User: Which surface of the target, a DUF4391 domain-containing protein from Clostridiaceae, does this nanobody cover?

Target: MGFFEEYLVLPKSCIINARMPKKAFTDNPEFDLRKEEKSIIKEYIENIYLQYSLKPQLINIPKYEDEYIRYEEIEIIKIKITEQGKENKICDLIQKYIQYPMLIIIEFNELVKINAAIKKINKVEREKLSIEEMIYTDWINLNELTKKEKDFLRTLSINNVKTNNLFTVYEDFTNNVNSFNISKYKDVFEVKSVEDTINDIELLEKIKTIESEITTLRNNIKKESNIGAKVELNVKIKELQKKIEEIKNRLN

Starting nanobody: QVQLQESGGGLVEAGGSLRLSCLGSGLSISVIDMGWFRQAPGKEREFVASISWSGDSTNYADSVKGRFTISRDNAKNTVYLQMSSLKPEDTAVYYCAGSFLKDITVWGQGTQVTVSS

Predicted starting complex, target first:
């Protein structure tokens, strides 16, 4: 039983199974792709599939639109990559040019990465959506699932999300992905309200900023030859690690 | 892998009829917009006909209106182009296409239609 059948549990009526040729992106005049971006698509993507399309008529869940957001359909995309290293950039490109809410599943061997993007109606070009937020999981090994990973994947089932309209469906997808990412810094996986999850995400962004600073300092230690200067850099790292622990306590 | 396979092309006399078929293989056509395009030697590919995924909307190029009919049979995962009153000008390679996500298109390999005078 495949990943999509086991965890998403979508109706047969939503199955598309369309392979999208890479030339549909690289040669598309509507997509203003730079040379580097075309190269990423050509070299790092093995194939792109539209696995499912959640259309209101097919899933019996109404669309939603207001002044700011448009949820006409939700697309479930699978991308098989040739090697690790560019997967987040690949998600950025695909999310930018497809004008629907999307859940992207990146595959590399037994590993999967899940991506979502929160989009709003573009104020200038109202037929387009602009990305407000990009969300990625870390790699999940489907052959070695942890308890947290199993619990998280079960939350993506259509039977376990709010189905009032397609916005509530996608909002639960994004909230569950965010809750999983927050669980890396907590003892347990739990799904909180959207509001509480947003507050936790703000704390998580602070942690990520501090972690980036620590990485920079560790690289500087590698380049440093003076023992006293190395000690000073290590003291700074210890202070930053303490700040991270304080923030983690606020998440629990 | 995912393919659209055209069939039913061939040689036919002017005034005759021909039915093209486009089979989805691994691709569920019931949920995507489908169309037919054609390309004569030395010319650009041109639109012929389209049918919405629900079947509620069909469109035709002016050059084929009244002579060609597009239809779908979702149970057979197949789209058809019924061509009648064929003219030598209809000679071309006919391509099936599936369109989704607004501007992403998957193409078949094409089938030759030749109309003799």
């Amino acid at each position: 039983m495949g990943f999509f059948e086991e965890y998403l549990v979508l109706p047969k009526s939503c199955i598309i199974n369309a392979r999208m040729p890479k030339k549909a992106f690289t040669d598309n005049p509507e997509f203003d792709l730079r040379k580097e971006e075309k190269s990423i698509i050509k070299e790092y993507i093995e194939n792109i599939y539209l696995q499912y399309s959640l259309k209101p008529q097919l899933i019996n869940i109404p669309k939603y639109e207001d002044e700011y957001i448009r949820y006409e359909e939700i697309e479930i995309i699978k991308i098989k990559i040739t090697e690790q290293g560019k997967e987040n950039k690949i998600c950025d490109l695909i999310q930018k040019y497809i004008q629907y809410p999307m859940l992207i599943i990146i595959e590399f061997n037994e590993l999967v990465k899940i991506n979502a993007a929160i989009k709003k109606i573009n104020k200038v070009e109202r037929e387009k959506l602009s990305i407000e937020e990009m969300i990625y999981t870390d790699w999940i090994n489907l052959n070695e699932l942890t308890k947290k990973e199993k619990d998280f994947l079960r939350t993506l089932s259509i039977n376990n999300v709010k189905t009032n309209n397609l916005f509530t469906v996608y909002e639960d997808f994004t909230n569950n992905v965010n809750s999983f990412n927050i669980s890396k810094y907590k003892d347990v996986f739990e799904v909180k309200s959207v509001e509480d999850t947003i507050n936790d995400i703000e704390l998580l962004e602070k942690i990520k900023t501090i972690e980036s600073e620590i990485t920079t300092l560790r690289n500087n230690i590698k380049k440093e030859s003076n023992i006293g200067a190395k000690v000073e850099l290590n003291v700074k790292i210890k202070e930053l690690q303490k700040k991270i622990e304080e923030i983690k306590n606020r998440l629990n | 892998q995912v393919q659209l396979q055209e069939s039913g092309g061939g040689l036919v006399e002017a005034g005759g009829s021909l039915r093209l078929s486009c089979l989805g293989s691994g691709l569920s056509i019931s949920v995507i917009d489908m169309g037919w395009f054609r390309q004569a030697p030395g010319k650009e590919r041109e639109f012929v006909a389209s049918i919405s995924w629900s079947g509620d909307s069909t469109n035709y190029a002016d050059s084929v209106k009244g002579r060609f009919t597009i239809s779908r049979d979702n149970a057979k995962n197949t789209v058809y182009l019924q061509m009648s009153s064929l003219k030598p000008e209809d000679t071309a390679v006919y391509y099936c296409a599936g369109s989704f996500l607004k501007d992403i298109t998957v193409w078949g390999q094409g089938t030759q239609v030749t109309v003799s005078s």

Advisor: A largely hydrophobic patch with a polar rim. CDR1 lies on target I16 and A18, CDR2 meets target K55, Q57 and L58, and CDR3 spreads over a region including target M20, F25, L50 and Y100. Numbering is sequential along each chain, not by an antibody scheme. Every structure and binding outcome here is computed rather than measured.

User: Binder S28 has no stable contact, and V31 rests on target I16. Does S28->R/V31->I cost us anything in binding?

Advisor: Yes, predicted binding falls sharply, and no reliable pose emerges. The extra bulk may crowd CDR1, though neither edit is tested alone.

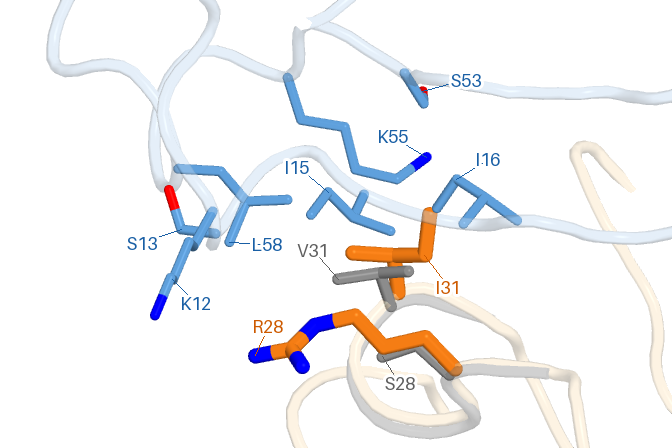
S28->R/V31->I overlaid on the earlier pose near target I15 and I16, with old side chains gray, new ones orange and target residues blue. These views use one predicted model apiece and draw its polar contacts as dashes; the text counts only contacts that most of the models share.

User: Binder I32 lacks a steady partner, while F100 touches target A18, M20 and L50. Is I32->F/F100->W worth it?

Advisor: Probably not; binding is predicted to drop steeply, with no convincing placement. The larger rings may not fit.

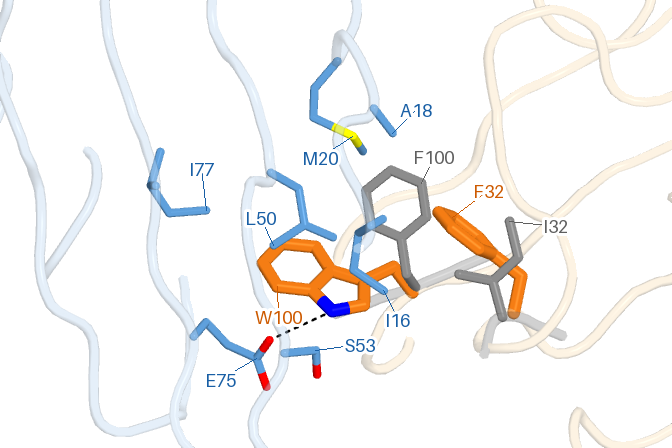
I32->F/F100->W with target I16, A18, M20 and L50.

User: Binder L101 sits against target L50, E75, I98 and Y100, and binder I104 against target M20, A24, F25, F31 and I98. Is L101->P/I104->F an upgrade?

Advisor: No, a large predicted downgrade, leaving the pose uncertain. Proline could distort CDR3, or phenylalanine could overfill its hollow.

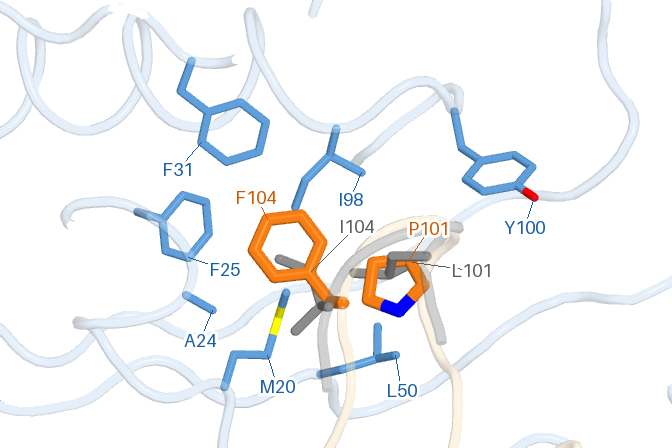
L101->P/I104->F with target M20, F25, L50 and I98.

User: Binder S54 has no regular contact; D103 touches target F31 and makes a backbone hydrogen bond to target N28. Does S54->T/D103->E cost any binding?

Advisor: No, it gains predicted binding and replaces the start as the incumbent. Binder E103 keeps those contacts and reaches target Q99, hydrogen bonding to its backbone, while binder T54 grazes target Q57. Glutamate's extra length plausibly helps, but the edits share the credit.

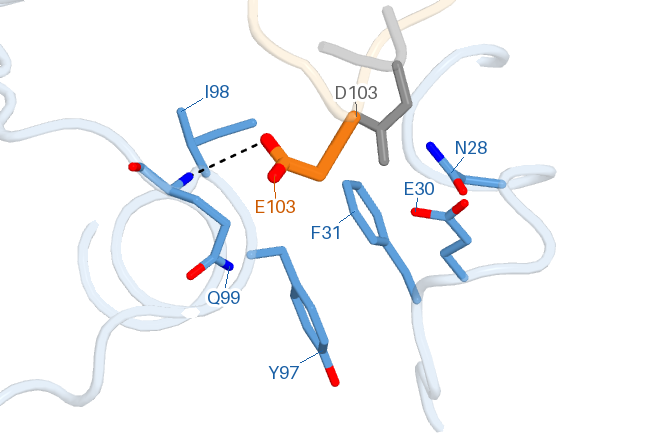
D103->E with target N28, F31 and Q99.

User: Binder L101 now meets target M20, L50, E75 and I98, and binder E103 holds target N28, F31 and Q99. Is L101->F/E103->L worth making?

Advisor: Probably not; binding is predicted to fall. Binder F101 keeps those neighbours and adds target Y100, but binder L103 only brushes target N28 and F31. Losing the hydrogen bonds may outweigh the added packing.

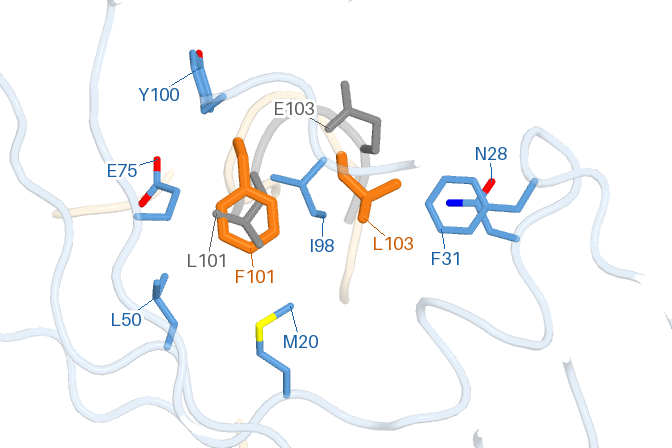
L101->F/E103->L with target N28, F31, L50 and Y100.

User: Binder L27 lies on target A18, and binder F100 on target A18 and M20. Is L27->I/F100->R an upgrade?

Advisor: No, a major downgrade in the prediction, without a dependable pose. Arginine's charge probably suits this greasy surface poorly, although L27->I may contribute.

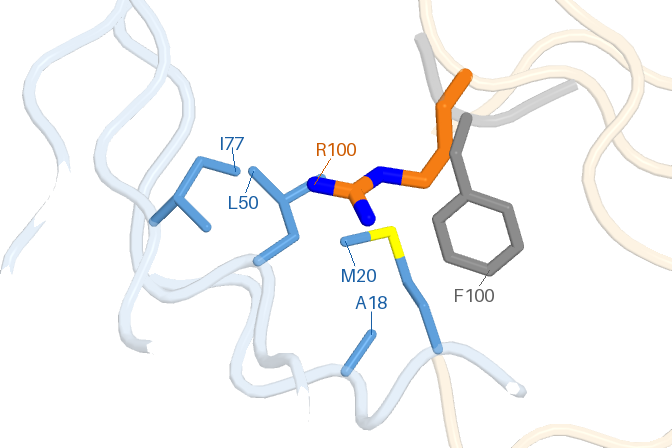
F100->R overlaid on the earlier pose near target A18, M20 and L50.

User: Binder T105 skims target A24, and binder V106 leans on target P21. Does T105->V/V106->A cost us binding?

Advisor: Yes, much of the predicted binding goes, along with any clear placement. Alanine may be too short to cover target P21, or the threonine hydroxyl may support the loop.

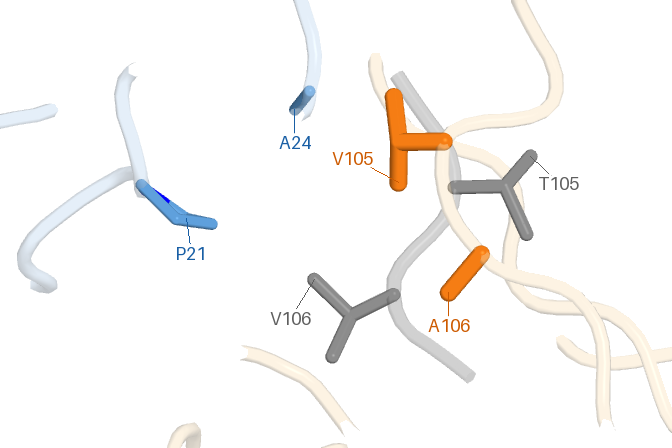
T105->V/V106->A with target P21 and A24.

User: Binder L101 contacts target M20, L50, E75 and I98; binder K102 lies along target Y100 and forms a salt bridge with target E72. Is L101->M/K102->Y worthwhile?

Advisor: Probably not; far weaker binding is expected, and the pose is unresolved. Methionine is floppier than leucine and tyrosine lacks lysine's charge, so either could be responsible.

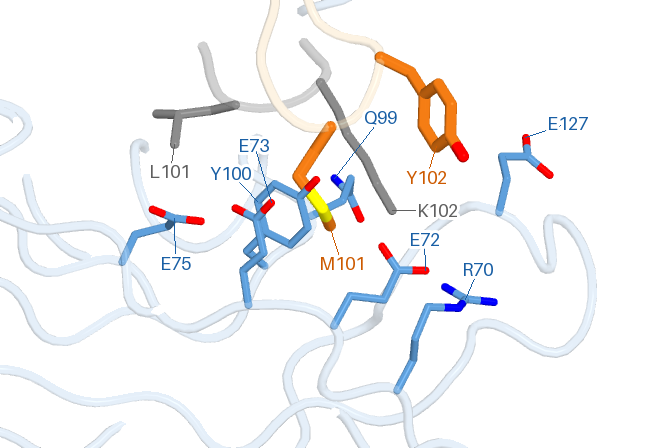
L101->M/K102->Y overlaid on the earlier pose near target E72, E75 and Y100.

User: Binder G26 grazes target N17 and A18, and binder L101 still occupies its site around target L50. Is G26->R/L101->I an upgrade?

Advisor: No, more of a predicted sidegrade, so the incumbent stays. Binder R26 finds no lasting partner, and I101 touches target E75, I98 and Y100. Binder Q3 gains a hydrogen bond to the backbone of target R19, while binder K102 loses its salt bridge. Another branched aliphatic residue seems tolerable at 101.

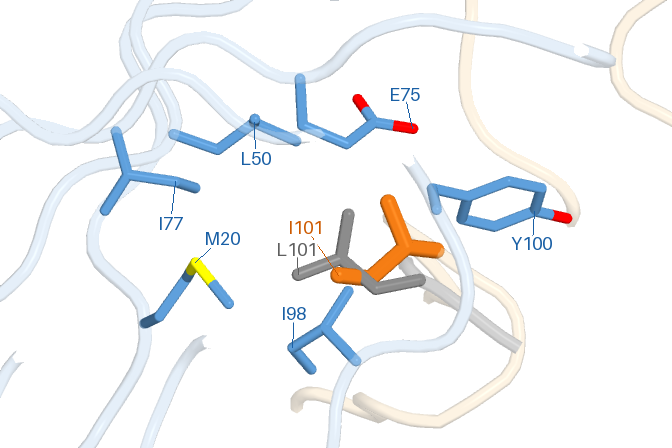
L101->I with target L50, E75, I98 and Y100.

User: Binder T54 brushes target Q57, and binder L101 nestles by target L50 and I98. Does T54->D/L101->K cost anything?

Advisor: Yes, a heavy loss of binding is predicted, with no trustworthy pose. Burying lysine may be too costly even near target E75, though the aspartate could also matter.

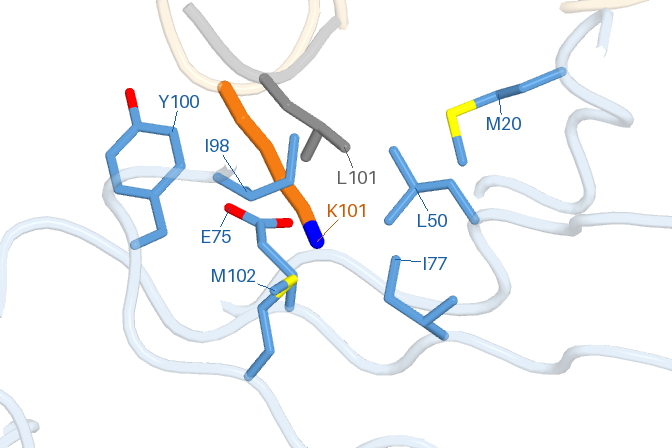
L101->K overlaid on the earlier pose near target L50, E75 and I98.

User: I'm thinking about T54->V/F100->R, where the threonine skims target Q57 and the phenylalanine covers target A18 and M20. Worth it?

Advisor: Probably not; predicted binding plunges and no pose is assured. Both designs with binder R100 fare very badly, which suggests that the charge is unwelcome there.

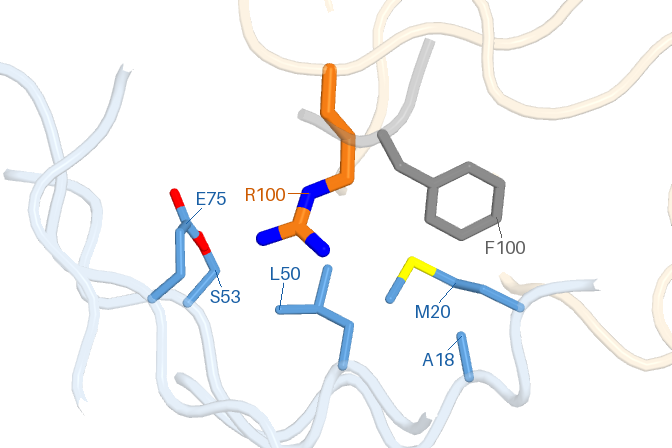
F100->R overlaid on the earlier pose near target A18, M20 and E75.

User: Binder T54 just reaches target Q57, and binder V106 covers target P21. Is T54->L/V106->P an upgrade?

Advisor: No, a steep predicted downgrade, with no settled binding mode. Proline may bend the end of CDR3, but leucine's part cannot be separated.

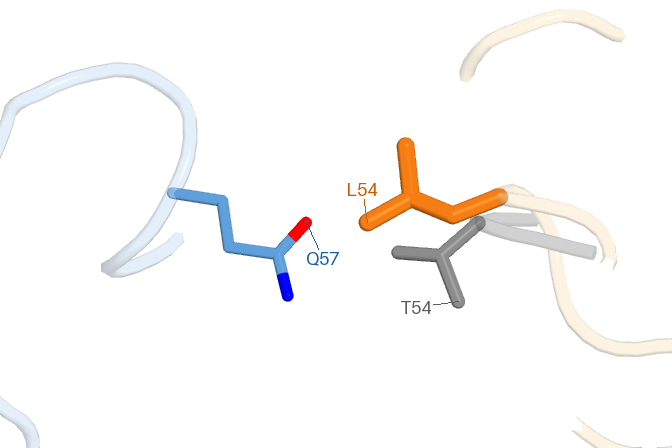
T54->L overlaid on the earlier pose near target Q57.

User: Binder L101 adjoins target L50 and I98, and binder E103 hydrogen bonds with target N28 and Q99. Does L101->Y/E103->V cost us binding?

Advisor: Yes, a great deal in the prediction, and the placement is unreliable. Tyrosine may be too large, and valine cannot make glutamate's side-chain hydrogen bond.

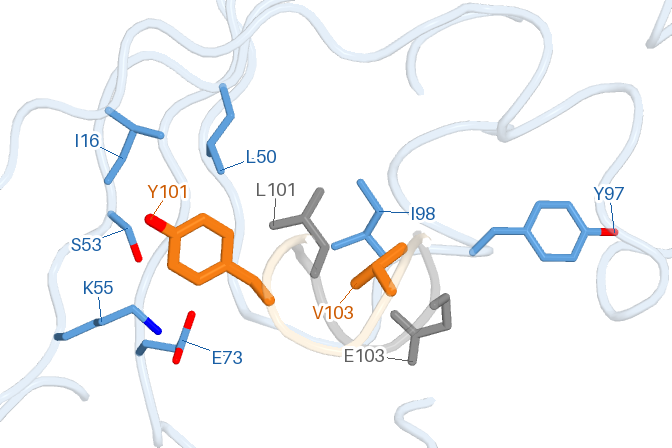
L101->Y/E103->V with target L50, Y97 and I98.

User: Binder W53 lies across target K55, Q57 and L58, and binder I104 touches target A24, F25, F31 and I98. Is W53->H/I104->H worth trying?

Advisor: Probably not; computed binding is far poorer, with no credible pose. Polar histidine may be a weak substitute for hydrophobic packing at either site.

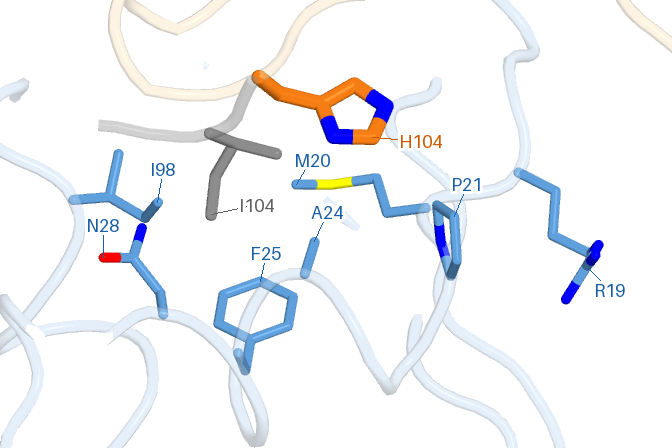
I104->H with target A24, F25 and I98.

User: Binder V31 rests on target I16, and binder F100 on target A18 and M20. Is V31->P/F100->L an upgrade?

Advisor: Yes, a predicted upgrade, and the new incumbent. Binder P31 keeps target I16, and binder L100 keeps only target A18. Binder S28 now pairs backbone to backbone with target I16, and binder Q3 hydrogen bonds to the backbone of target R19. Binder K102 trades its salt bridge for contact with target Q99, and binder L101 leaves target M20. A stiffer CDR1, a smaller residue at 100, or both may let the backbones approach.

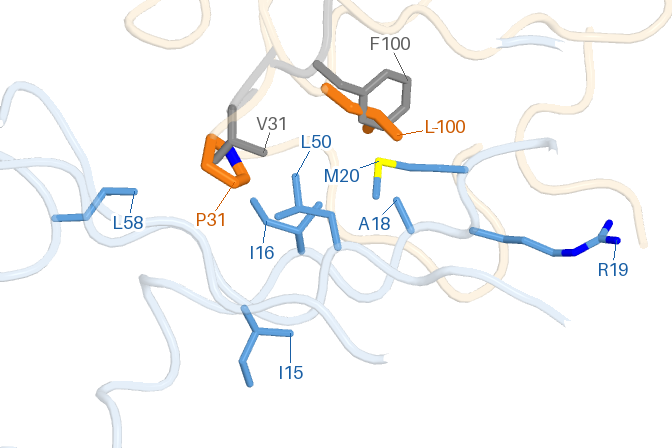
V31->P/F100->L with target I16, A18 and M20.

User: Binder S30 has no consistent contact, and W53 spans target K55, Q57 and L58. Does S30->G/W53->Y cost any binding?

Advisor: No, modelled binding improves, and this becomes the incumbent. Binder Y53 retains target K55 and L58, while binder G30 still has no partner. Binder S28 adds a hydrogen bond to the backbone of target I15; binder P31 gains target C14 and a backbone hydrogen bond to target K55. Binder I104 loses target I98. Glycine's flexibility or the smaller ring may help CDR1 settle.

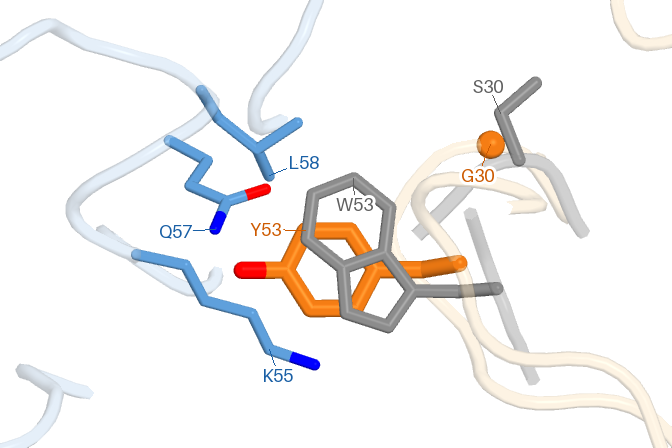
S30->G/W53->Y with target K55, Q57 and L58.

User: Binder L100 touches target A18, and binder I104 now sits on target M20, A24 and F25. Is L100->F/I104->W worth it?

Advisor: Probably not; binding is predicted to fall a long way. Binder F100 reaches target I16, A18 and L50, but binder W104 makes no stable contact. Binder E103 loses target N28 and F31, and binder L101 loses target L50. Since earlier incumbents carry F100, an oversized tryptophan displacing CDR3 is the likelier cause, though it is not isolated.

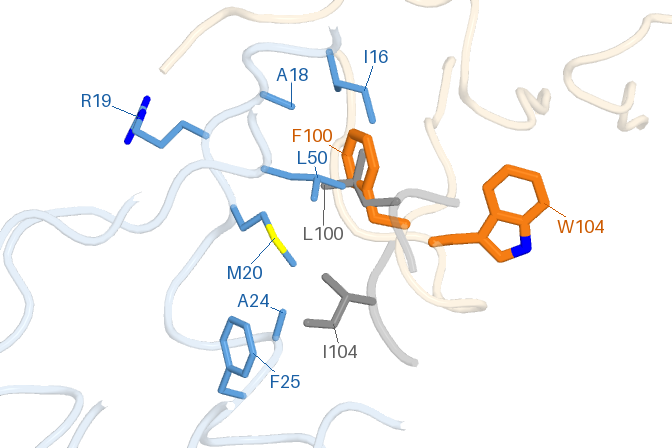
L100->F/I104->W with target A18, M20, A24 and F25.

User: Which design is best overall?

Advisor: The one carrying S30->G/V31->P/W53->Y/S54->T/F100->L/D103->E. It is predicted to bind far better than the start, with a confidently modelled interface.

Final nanobody: QVQLQESGGGLVEAGGSLRLSCLGSGLSIGPIDMGWFRQAPGKEREFVASISYTGDSTNYADSVKGRFTISRDNAKNTVYLQMSSLKPEDTAVYYCAGSLLKEITVWGQGTQVTVSS

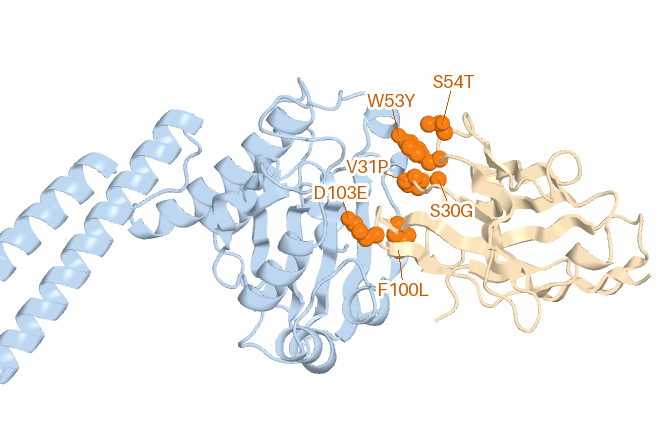
The whole final complex, with the target pale blue, the binder pale orange and side chains that differ from the start as orange spheres.

User: What does this target want from a binder?

Advisor: The predictions favor medium-sized aliphatic side chains in CDR3: binder L100 on target A18, binder L101 among target L50, I98 and Y100, and binder I104 on target M20, A24 and F25. Between them, they favor keeping binder K102 along target Y100, with glutamate at 103 beside target N28 and F31.

In CDR1, they favor G30 and P31, with binder S28 hydrogen bonding to the backbone of target I15 and I16. In CDR2, they favor tyrosine at 53 over target K55 and L58, and threonine at 54 by target Q57.

Because the edits come in pairs, the warnings are inferences: avoid positive charge at binder 100 or 101, rings at 104, hydrophobic replacements at 103, and proline at 101 or 106.